# Reading a minibinder's interface with YffB

The starting design was an 85-residue minibinder that laid its first helix against YffB, a protein from Pseudomonadota, with further contacts from its second helix and its tail.

Target sequence: MSVTLYGIKNCSTMKKAFDWCEERGIEYAFHDYQKLGVPRERLVLWCQAVGWKTLVNTKGTTYRKLSPEQQEITTQSKAVALMLEYPSLIKRPVVEAEGQLLVGFDPALFASFVK

Starting binder: PPSPDEMMVTQTFLQNQLTDKRSVATDGEKKEIRSLLSKYRAARKSGKASQAEIDALAQQLFDLMQKLMARKAARDAAEGEDPNQ

Computed backbone of the complex, before any changes:
């Protein structure tokens, strides 16, 4: 079984995900965007799987600080470009487990994937 | 057979069609999704299914995903929305 969590280390939501896995003895890899960069090829796959509107965090500070032009995201190509430049725009965690993808931390759904 | 990454997209997209209020899948197609996903995941877990059986199930899932993605793209274009929504 392999579980990979993608995100930014200093995030309360990420800490909840890490703690949840560790409390249950679930082995996971962590892809830290700040250390490793946002993996472009995976980001495109995620957009295909769930749609870019599901991935982009428009409710946070990073989005609100974007220029009006940047905030007008109408294509996957533009969304990907922005998420590559501003990793904080990517909703976190992104979770790859058992050949499935989850966006955000939902313990009930995550528990169903790792069983 | 579809690659592991293609199957990640396939499983995730099809699973979402089961719960999405704007799903493009018919009720019959949702039943098919549930059946194929169950068979595919069981075959991969059991260790008793042949690779040919696993590959056949993966291909059926992938073909269904491509059909529904095309249908969604056509619907979204007709509504004037981003086809990659």
């Amino acid at each position: 079984m392999s579980v990979t969590l993608y995100g930014i280390k200093n995030c309360s939501t990420m800490k909840k995900a890490f703690d949840w896995c560790e409390e249950r003895g679930i082995e996971y890899a962590f892809h830290d965007y700040q250390k490793l960069g946002v993996p472009r090829e995976r980001l495109v796959l995620w957009c295909q799987a769930v749609g870019w509107k599901t991935l982009v965090n428009t409710k946070g500070t990073t989005y609100r600080k974007l220029s009006p032009e940047q905030q007008e995201i109408t294509t996957q190509s533009k969304a990907v470009a922005l998420m590559l430049e501003y990793p904080s725009l990517i909703k976190r965690p992104v979770v790859e487990a058992e050949g499935q993808l989850l966006v955000g931390f939902d313990p009930a759904l995550f528990a169903s994937f790792v069983k | 057979p579809p690659s592991p990454d293609e199957m990640m997209v396939t499983q995730t997209f099809l699973q979402n069609q089961l719960t999405d209020k704007r799903s493009v899948a018919t009720d019959g197609e949702k039943k098919e999704i549930r059946s194929l996903l169950s068979k595919y995941r069981a075959a991969r877990k059991s260790g008793k299914a042949s690779q040919a059986e696993i590959d056949a199930l993966a291909q059926q899932l992938f073909d269904l995903m491509q059909k529904l993605m095309a249908r969604k793209a056509a619907r979204d274009a007709a509504e004037g929305e981003d086809p990659n929504q």

All structures and effects here came from computation, and none was confirmed by experiment.

On the binder's first helix, Asp5 formed a salt bridge with target Arg42 and leaned on Leu45, while Val9 nestled against the target's helical Leu45, Gln48 and Ala49. Binder Met8 lay across target Glu96, Gly99 and Gln100, where two strands join through a loop. Binder Gln11 touched target Gln100 and hydrogen-bonded to the Gly99 backbone. Binder Thr12 met target Ala49 and Leu101, also hydrogen-bonding to that leucine's backbone.

From the second helix, binder Arg41 hydrogen-bonded to target Gln100. The tail's Asp82, Asn84 and Gln85 reached target Trp52, Gln76 and Lys53, respectively. Each variant was built on the best design up to that point, the working design, and compared with it.

## D5L/M8F

The D5L/M8F variant seemed, in prediction, to bind far less strongly than the working design. Leucine removed the charge that had paired with target Arg42, and phenylalanine put a rigid ring where a flexible methionine had lain. No reliable binding arrangement emerged, so neither replacement could be singled out.

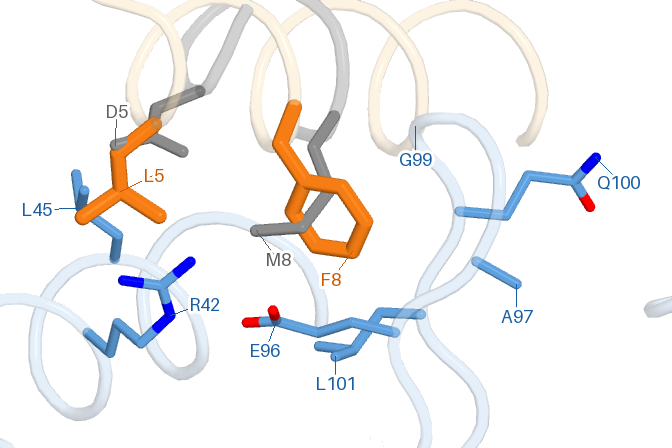
D5L/M8F, with old side chains in gray, new ones in orange and target residues, including Arg42, Leu45, Glu96 and Gln100, in blue. Throughout, dashed lines are the polar contacts of just the one model drawn; a bond that most other predictions lack is treated as absent in the text.

## T12F

T12F was predicted to be strongly affinity-reducing. The phenylalanine touched target Ala49 and Val50 but gave up threonine's packing and backbone hydrogen bond with Leu101. Binder Met8 picked up that leucine, while binder Val9 and Gln11 each lost some packing. A ring with no polar group was apparently a poor trade for the hydroxyl.

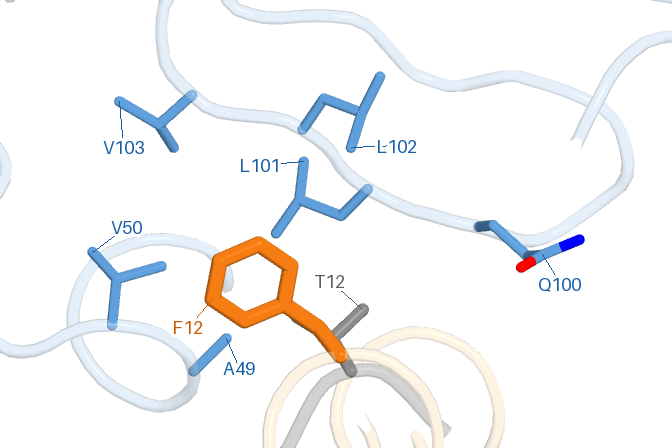
T12F beside target Ala49, Val50, Gln100 and Leu101.

## N16K

With N16K present, the binder's hold was expected to stay about the same. Binder Asn16 had only grazed target Ala49 and Val50, whereas lysine settled against Val50. Binder Asp82 gained a hydrogen bond to the target's Gln76 backbone, and binder Gln11 slipped off target Gln100. These changes may have offset one another, and the replacement was not kept.

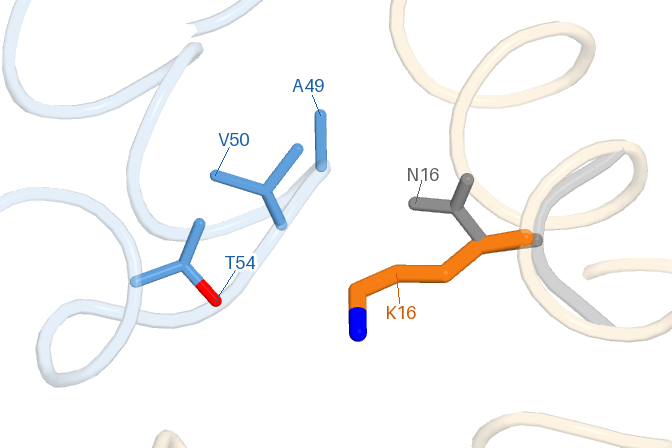
N16K near target Ala49, Val50 and Thr54.

## T12V

The T12V variant appeared to bind much more weakly in the computed comparison. Valine is nearly threonine's shape, with a methyl in place of the hydroxyl. Like phenylalanine, it touched target Ala49 and Val50 and lost both interactions with Leu101. Since size hardly changed, the missing backbone hydrogen bond became the likeliest explanation.

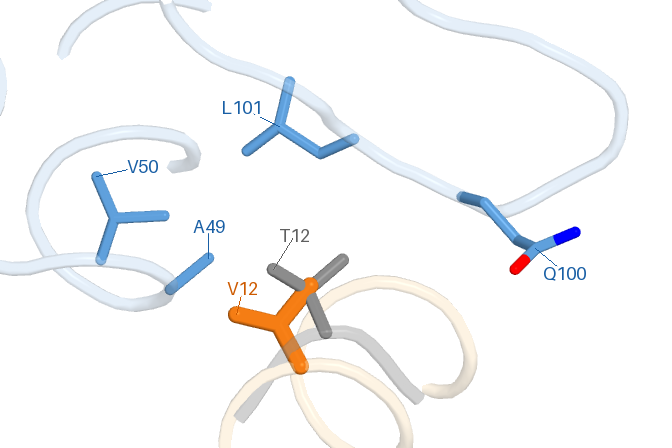
T12V among target Ala49, Val50, Gln100 and Leu101.

## T12M/M69K

The prediction marked T12M/M69K as sharply affinity-reducing. Binder Met12 preserved the packing against target Ala49 and Leu101 but not the hydrogen bond. On the binder's third helix, Lys69 lost methionine's faint touch on target Gln48. A new bond from binder Arg44 to the target's Glu98 backbone did not compensate. Packing alone seemed insufficient at position 12, though the second replacement clouded that inference.

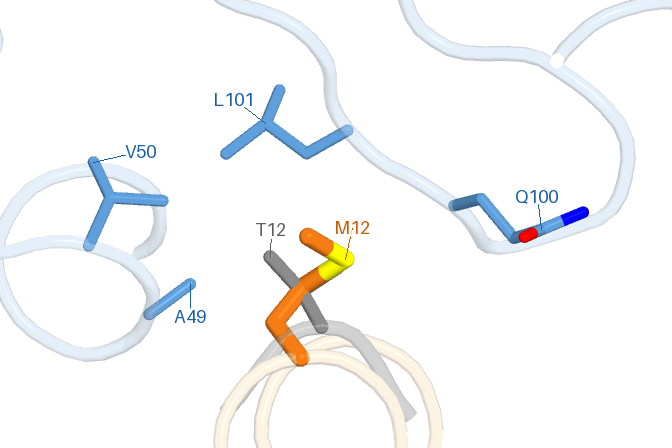
T12M facing target Ala49, Val50, Gln100 and Leu101.

## M7Q/R41T

Given M7Q/R41T, the modelled grip loosened. Binder position 7 skimmed target Gly99 both before and after, while the short Thr41 lost arginine's hydrogen bond to target Gln100. Binder Met8 added contact with target Leu101. The lost bond was the visible cost, but the two replacements were not tested separately.

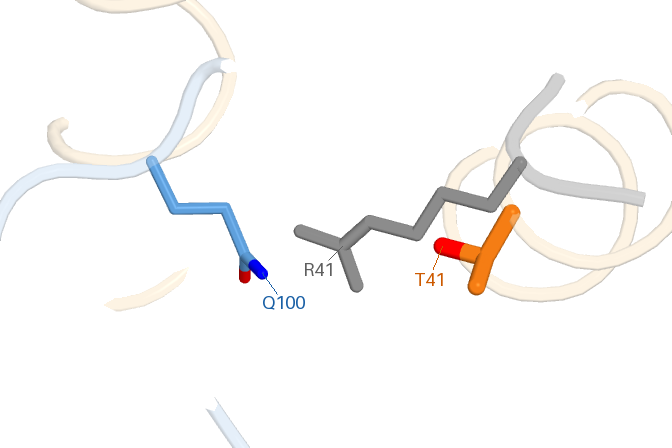
R41T with target Gln100.

## Q11L

The Q11L variant was predicted to bind about as strongly as the working design. Leucine still rested on target Gln100 but could not hydrogen-bond to the Gly99 backbone, and binder Val9 lost contact with target Leu45. This backbone bond therefore looked dispensable, at least with leucine packing there. The working design retained glutamine.

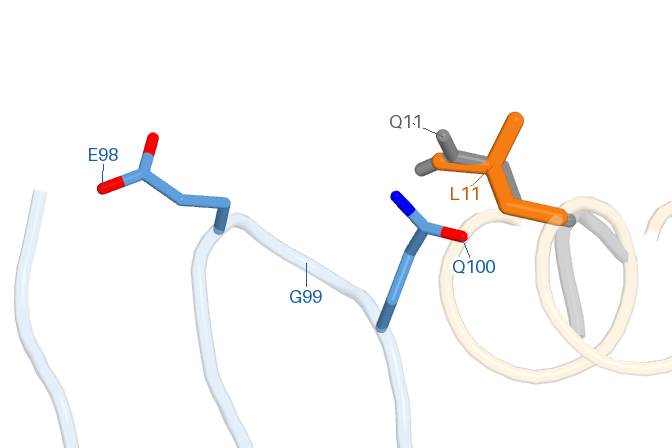
Q11L alongside target Glu98, Gly99 and Gln100.

## R41H/N84H

R41H/N84H came out as roughly neutral for predicted affinity and was not adopted. Neither histidine held a steady contact, so the binder gave up Arg41's bond to target Gln100 and Asn84's packing against target Gln76. Binder Met8 gained target Leu101 as binder Gln11 left Gln100. The Arg41 bond was apparently not essential, which cautioned against blaming it alone for M7Q/R41T.

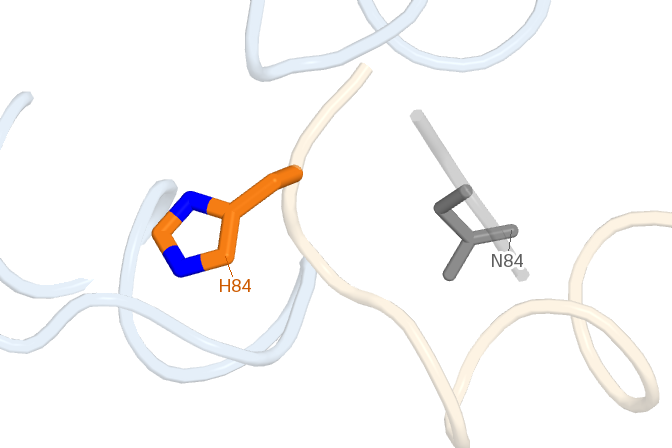
N84H, with the old binder laid onto the new pose and no target residue near enough to draw.

## M69Y

Once M69Y was present, the binder's predicted hold tightened. Tyrosine, like methionine before it, only brushed target Gln48, so the contacts did not explain the gain. The ring might have steadied the binder's own helices, but that was conjecture. M69Y was carried forward into the working design.

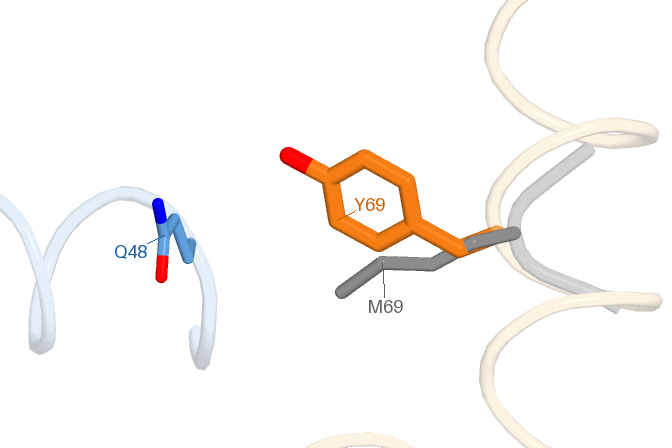
M69Y near target Gln48.

## D5R

The D5R variant seemed, by computation, to bind far more weakly than the new working design. Arginine kept the contact with target Leu45 and found a salt bridge with target Glu41, but it placed a positive charge beside target Arg42, aspartate's former partner. Turning that attraction into repulsion probably outweighed the new pairing.

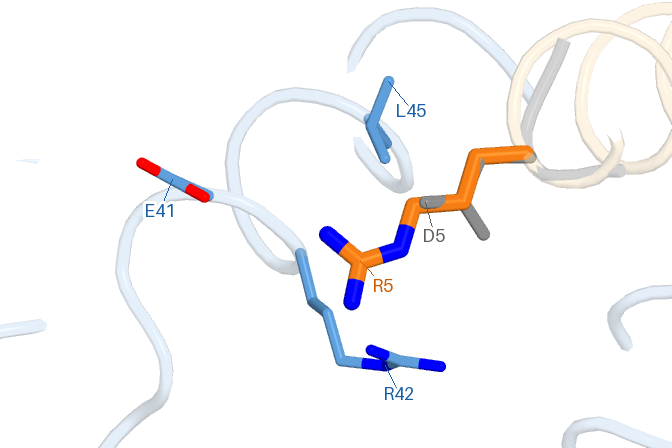
D5R with target Glu41, Arg42 and Leu45.

## D5E/K45F

The computed verdict on D5E/K45F was affinity-reducing. Glutamate preserved aspartate's contacts with target Arg42 and Leu45. On the binder's second helix, Lys45 had grazed target Lys115, and phenylalanine grazed Glu98 instead. Binder Met8 and Asp82 even gained contacts, with target Leu45 and Trp52 respectively, leaving the decline without an evident cause.

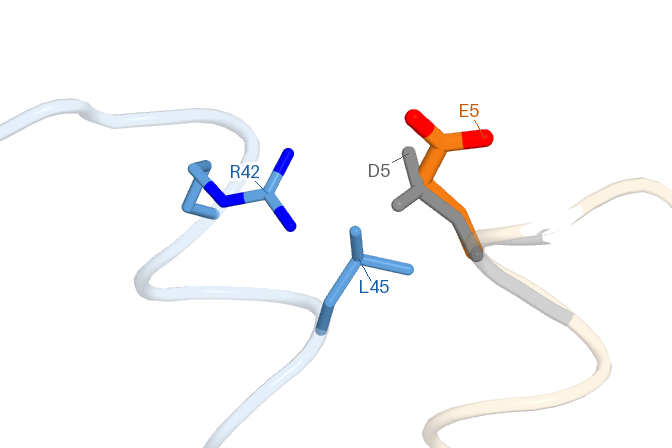
D5E beside target Arg42 and Leu45.

## M8S/V9Q

With M8S/V9Q in place, the hold was expected to loosen greatly, and the binder could not be placed with confidence. Serine lacked methionine's reach across target Glu96, Gly99 and Gln100, and glutamine brought a polar amide to where valine had met target Leu45 and Ala49. Together they plausibly stripped away the helix's main nonpolar patch.

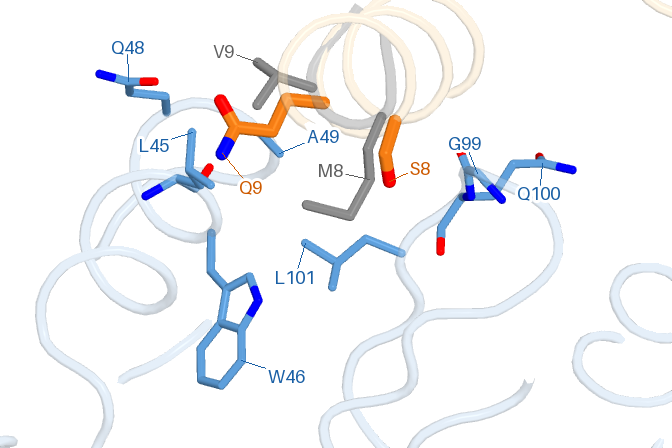
M8S/V9Q laid onto the earlier design's pose, near target Leu45, Gln48, Ala49 and Gln100.

## T12V/Y69L

The T12V/Y69L variant was modelled as binding much less strongly than the working design. Valine touched target Ala49 and Leu101 this time, still without the backbone bond, and leucine lost tyrosine's light contact with target Gln48. Binder Arg44 gained a bond to the target's Glu98 backbone. T12V had already been costly alone, so this said little about Y69L.

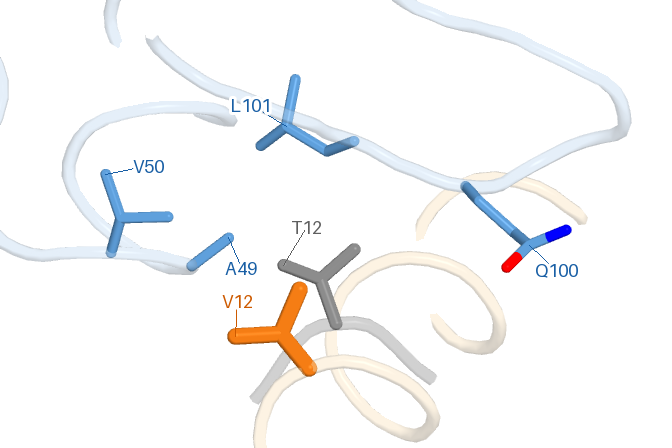
T12V against target Ala49, Val50, Gln100 and Leu101.

## K45A

K45A registered as about affinity-neutral in the prediction. Trimming the binder's lysine to alanine removed its glancing contact with target Lys115 and changed no others. That side chain seemed to contribute little, and with nothing gained, the working design kept it.

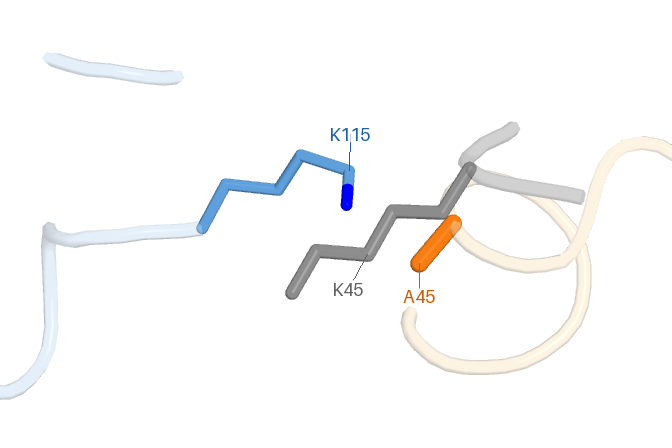
K45A with target Lys115.

## D5E/M8R

When the binder carried D5E/M8R, its predicted grip weakened drastically, and no trustworthy pose remained. Glutamate had earlier proved able to pair with target Arg42, so suspicion fell on the charged arginine in methionine's packing site, despite target Glu96 nearby. The pairing left that unproven.

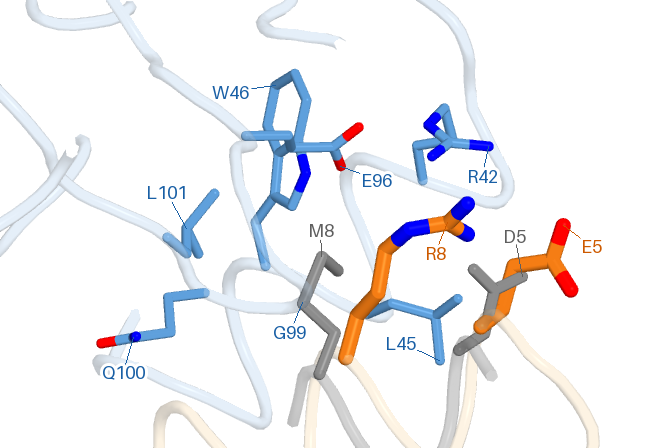
D5E/M8R near target Arg42, Leu45, Trp46 and Glu96.

## M8L/T12F

The M8L/T12F variant looked far weaker than the working design in predicted binding. Binder Leu8 left methionine's site and only skimmed target Arg42 and Leu45. Binder Phe12 spread over target Trp46, Ala49, Glu96 and Gly99 through Leu101, and its neighbours added packing. However, the Asp5 salt bridge vanished, as did the hydrogen bonds from binder positions 11, 12 and 41. Broader packing apparently could not replace those polar anchors.

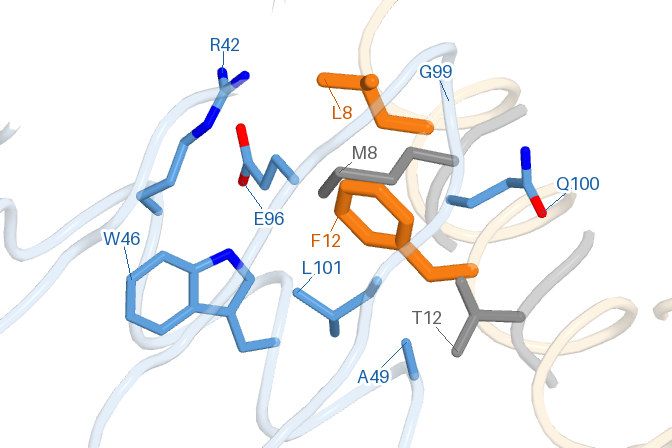
M8L/T12F amid target Arg42, Trp46, Ala49, Glu96 and Leu101.

## R41L/K45W

For R41L/K45W, the forecast was a large reduction in affinity. Leucine lost arginine's bond to target Gln100, and tryptophan brushed target Glu98 rather than Lys115. The binder shifted, and its Gln11 let go of the target's Gly99 backbone. Since histidine at 41 and alanine at 45 had been tolerated, the new hydrophobic bulk may have disturbed the binder's seating.

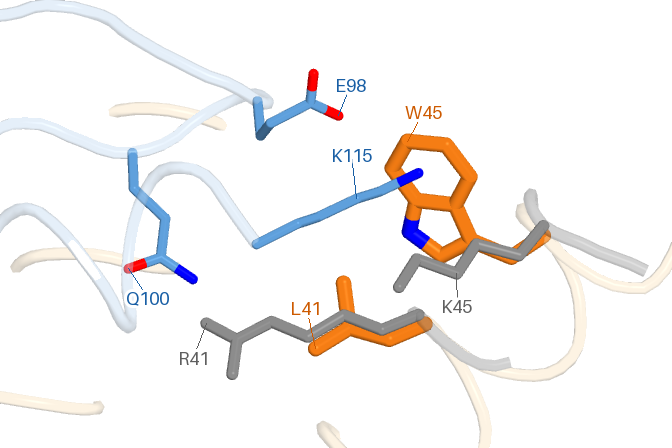
R41L/K45W with target Glu98, Gln100 and Lys115.

## Q11R/T12R

Provided Q11R/T12R was present, the hold was predicted to tighten. Binder Arg11 stayed against target Gln100 and moved its backbone hydrogen bond from Gly99 to Glu98. Binder Arg12 kept threonine's contacts with target Ala49 and Leu101, including the backbone bond, and added Val50. Binder Arg41 lost its bond to target Gln100.

Arginine's long stem can pack while its tip donates hydrogen bonds, which may explain why it suited position 12 when nonpolar residues had not. The credit belonged to the pair, and both replacements were kept.

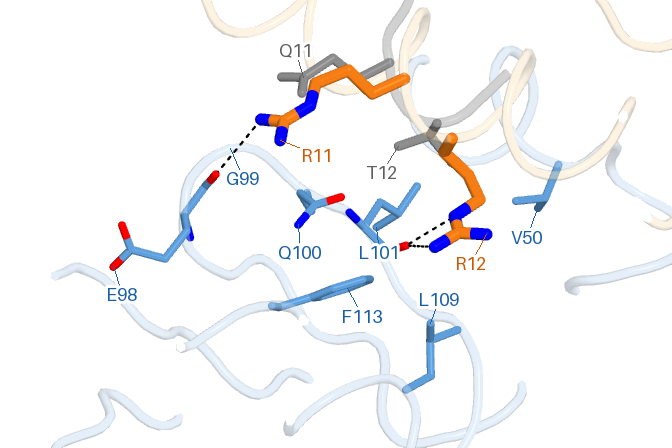
Q11R/T12R among target Val50, Glu98, Gly99, Gln100 and Leu101.

## Q11R/T12R/M69Y and what YffB asked of a binder

The best design overall combined Q11R/T12R/M69Y. It was predicted to bind more strongly than the start, with a confidently modelled interface.

Final binder: PPSPDEMMVTRRFLQNQLTDKRSVATDGEKKEIRSLLSKYRAARKSGKASQAEIDALAQQLFDLMQKLYARKAARDAAEGEDPNQ

In that complex, binder Gln15 hydrogen-bonded to target Gln100, binder Lys45 bonded to the target's Lys115 backbone, and binder Asp82 engaged target Trp52, Thr75 and Gln76.

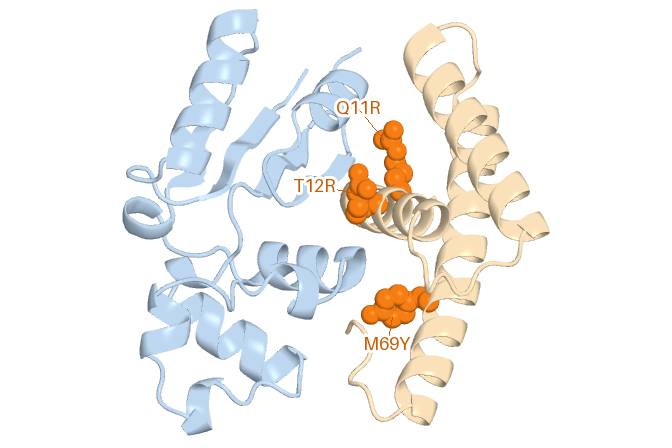
The whole final complex, with the target pale blue, the binder pale orange and the Q11R/T12R/M69Y side chains as orange spheres.

The predictions favored an interface carried by the binder's first helix: aspartate at 5 opposite target Arg42, flexible methionine at 8 along the target's strands, and compact, nonpolar valine at 9 against its helix. Position 12 did best with a side chain that both packed and hydrogen-bonded to the target's Leu101 backbone, either threonine or arginine partnered by Arg11. Position 11 was more forgiving, and tyrosine at 69 helped for reasons the contacts did not reveal.

The predictions argued against positive charge at binder position 5 and purely nonpolar side chains at 12. On the evidence of paired replacements, they also discouraged disturbing binder Met8 and Val9 or loading positions 41 and 45 with hydrophobic bulk. Extra packing was no substitute for keeping the bond to the target's Leu101 backbone.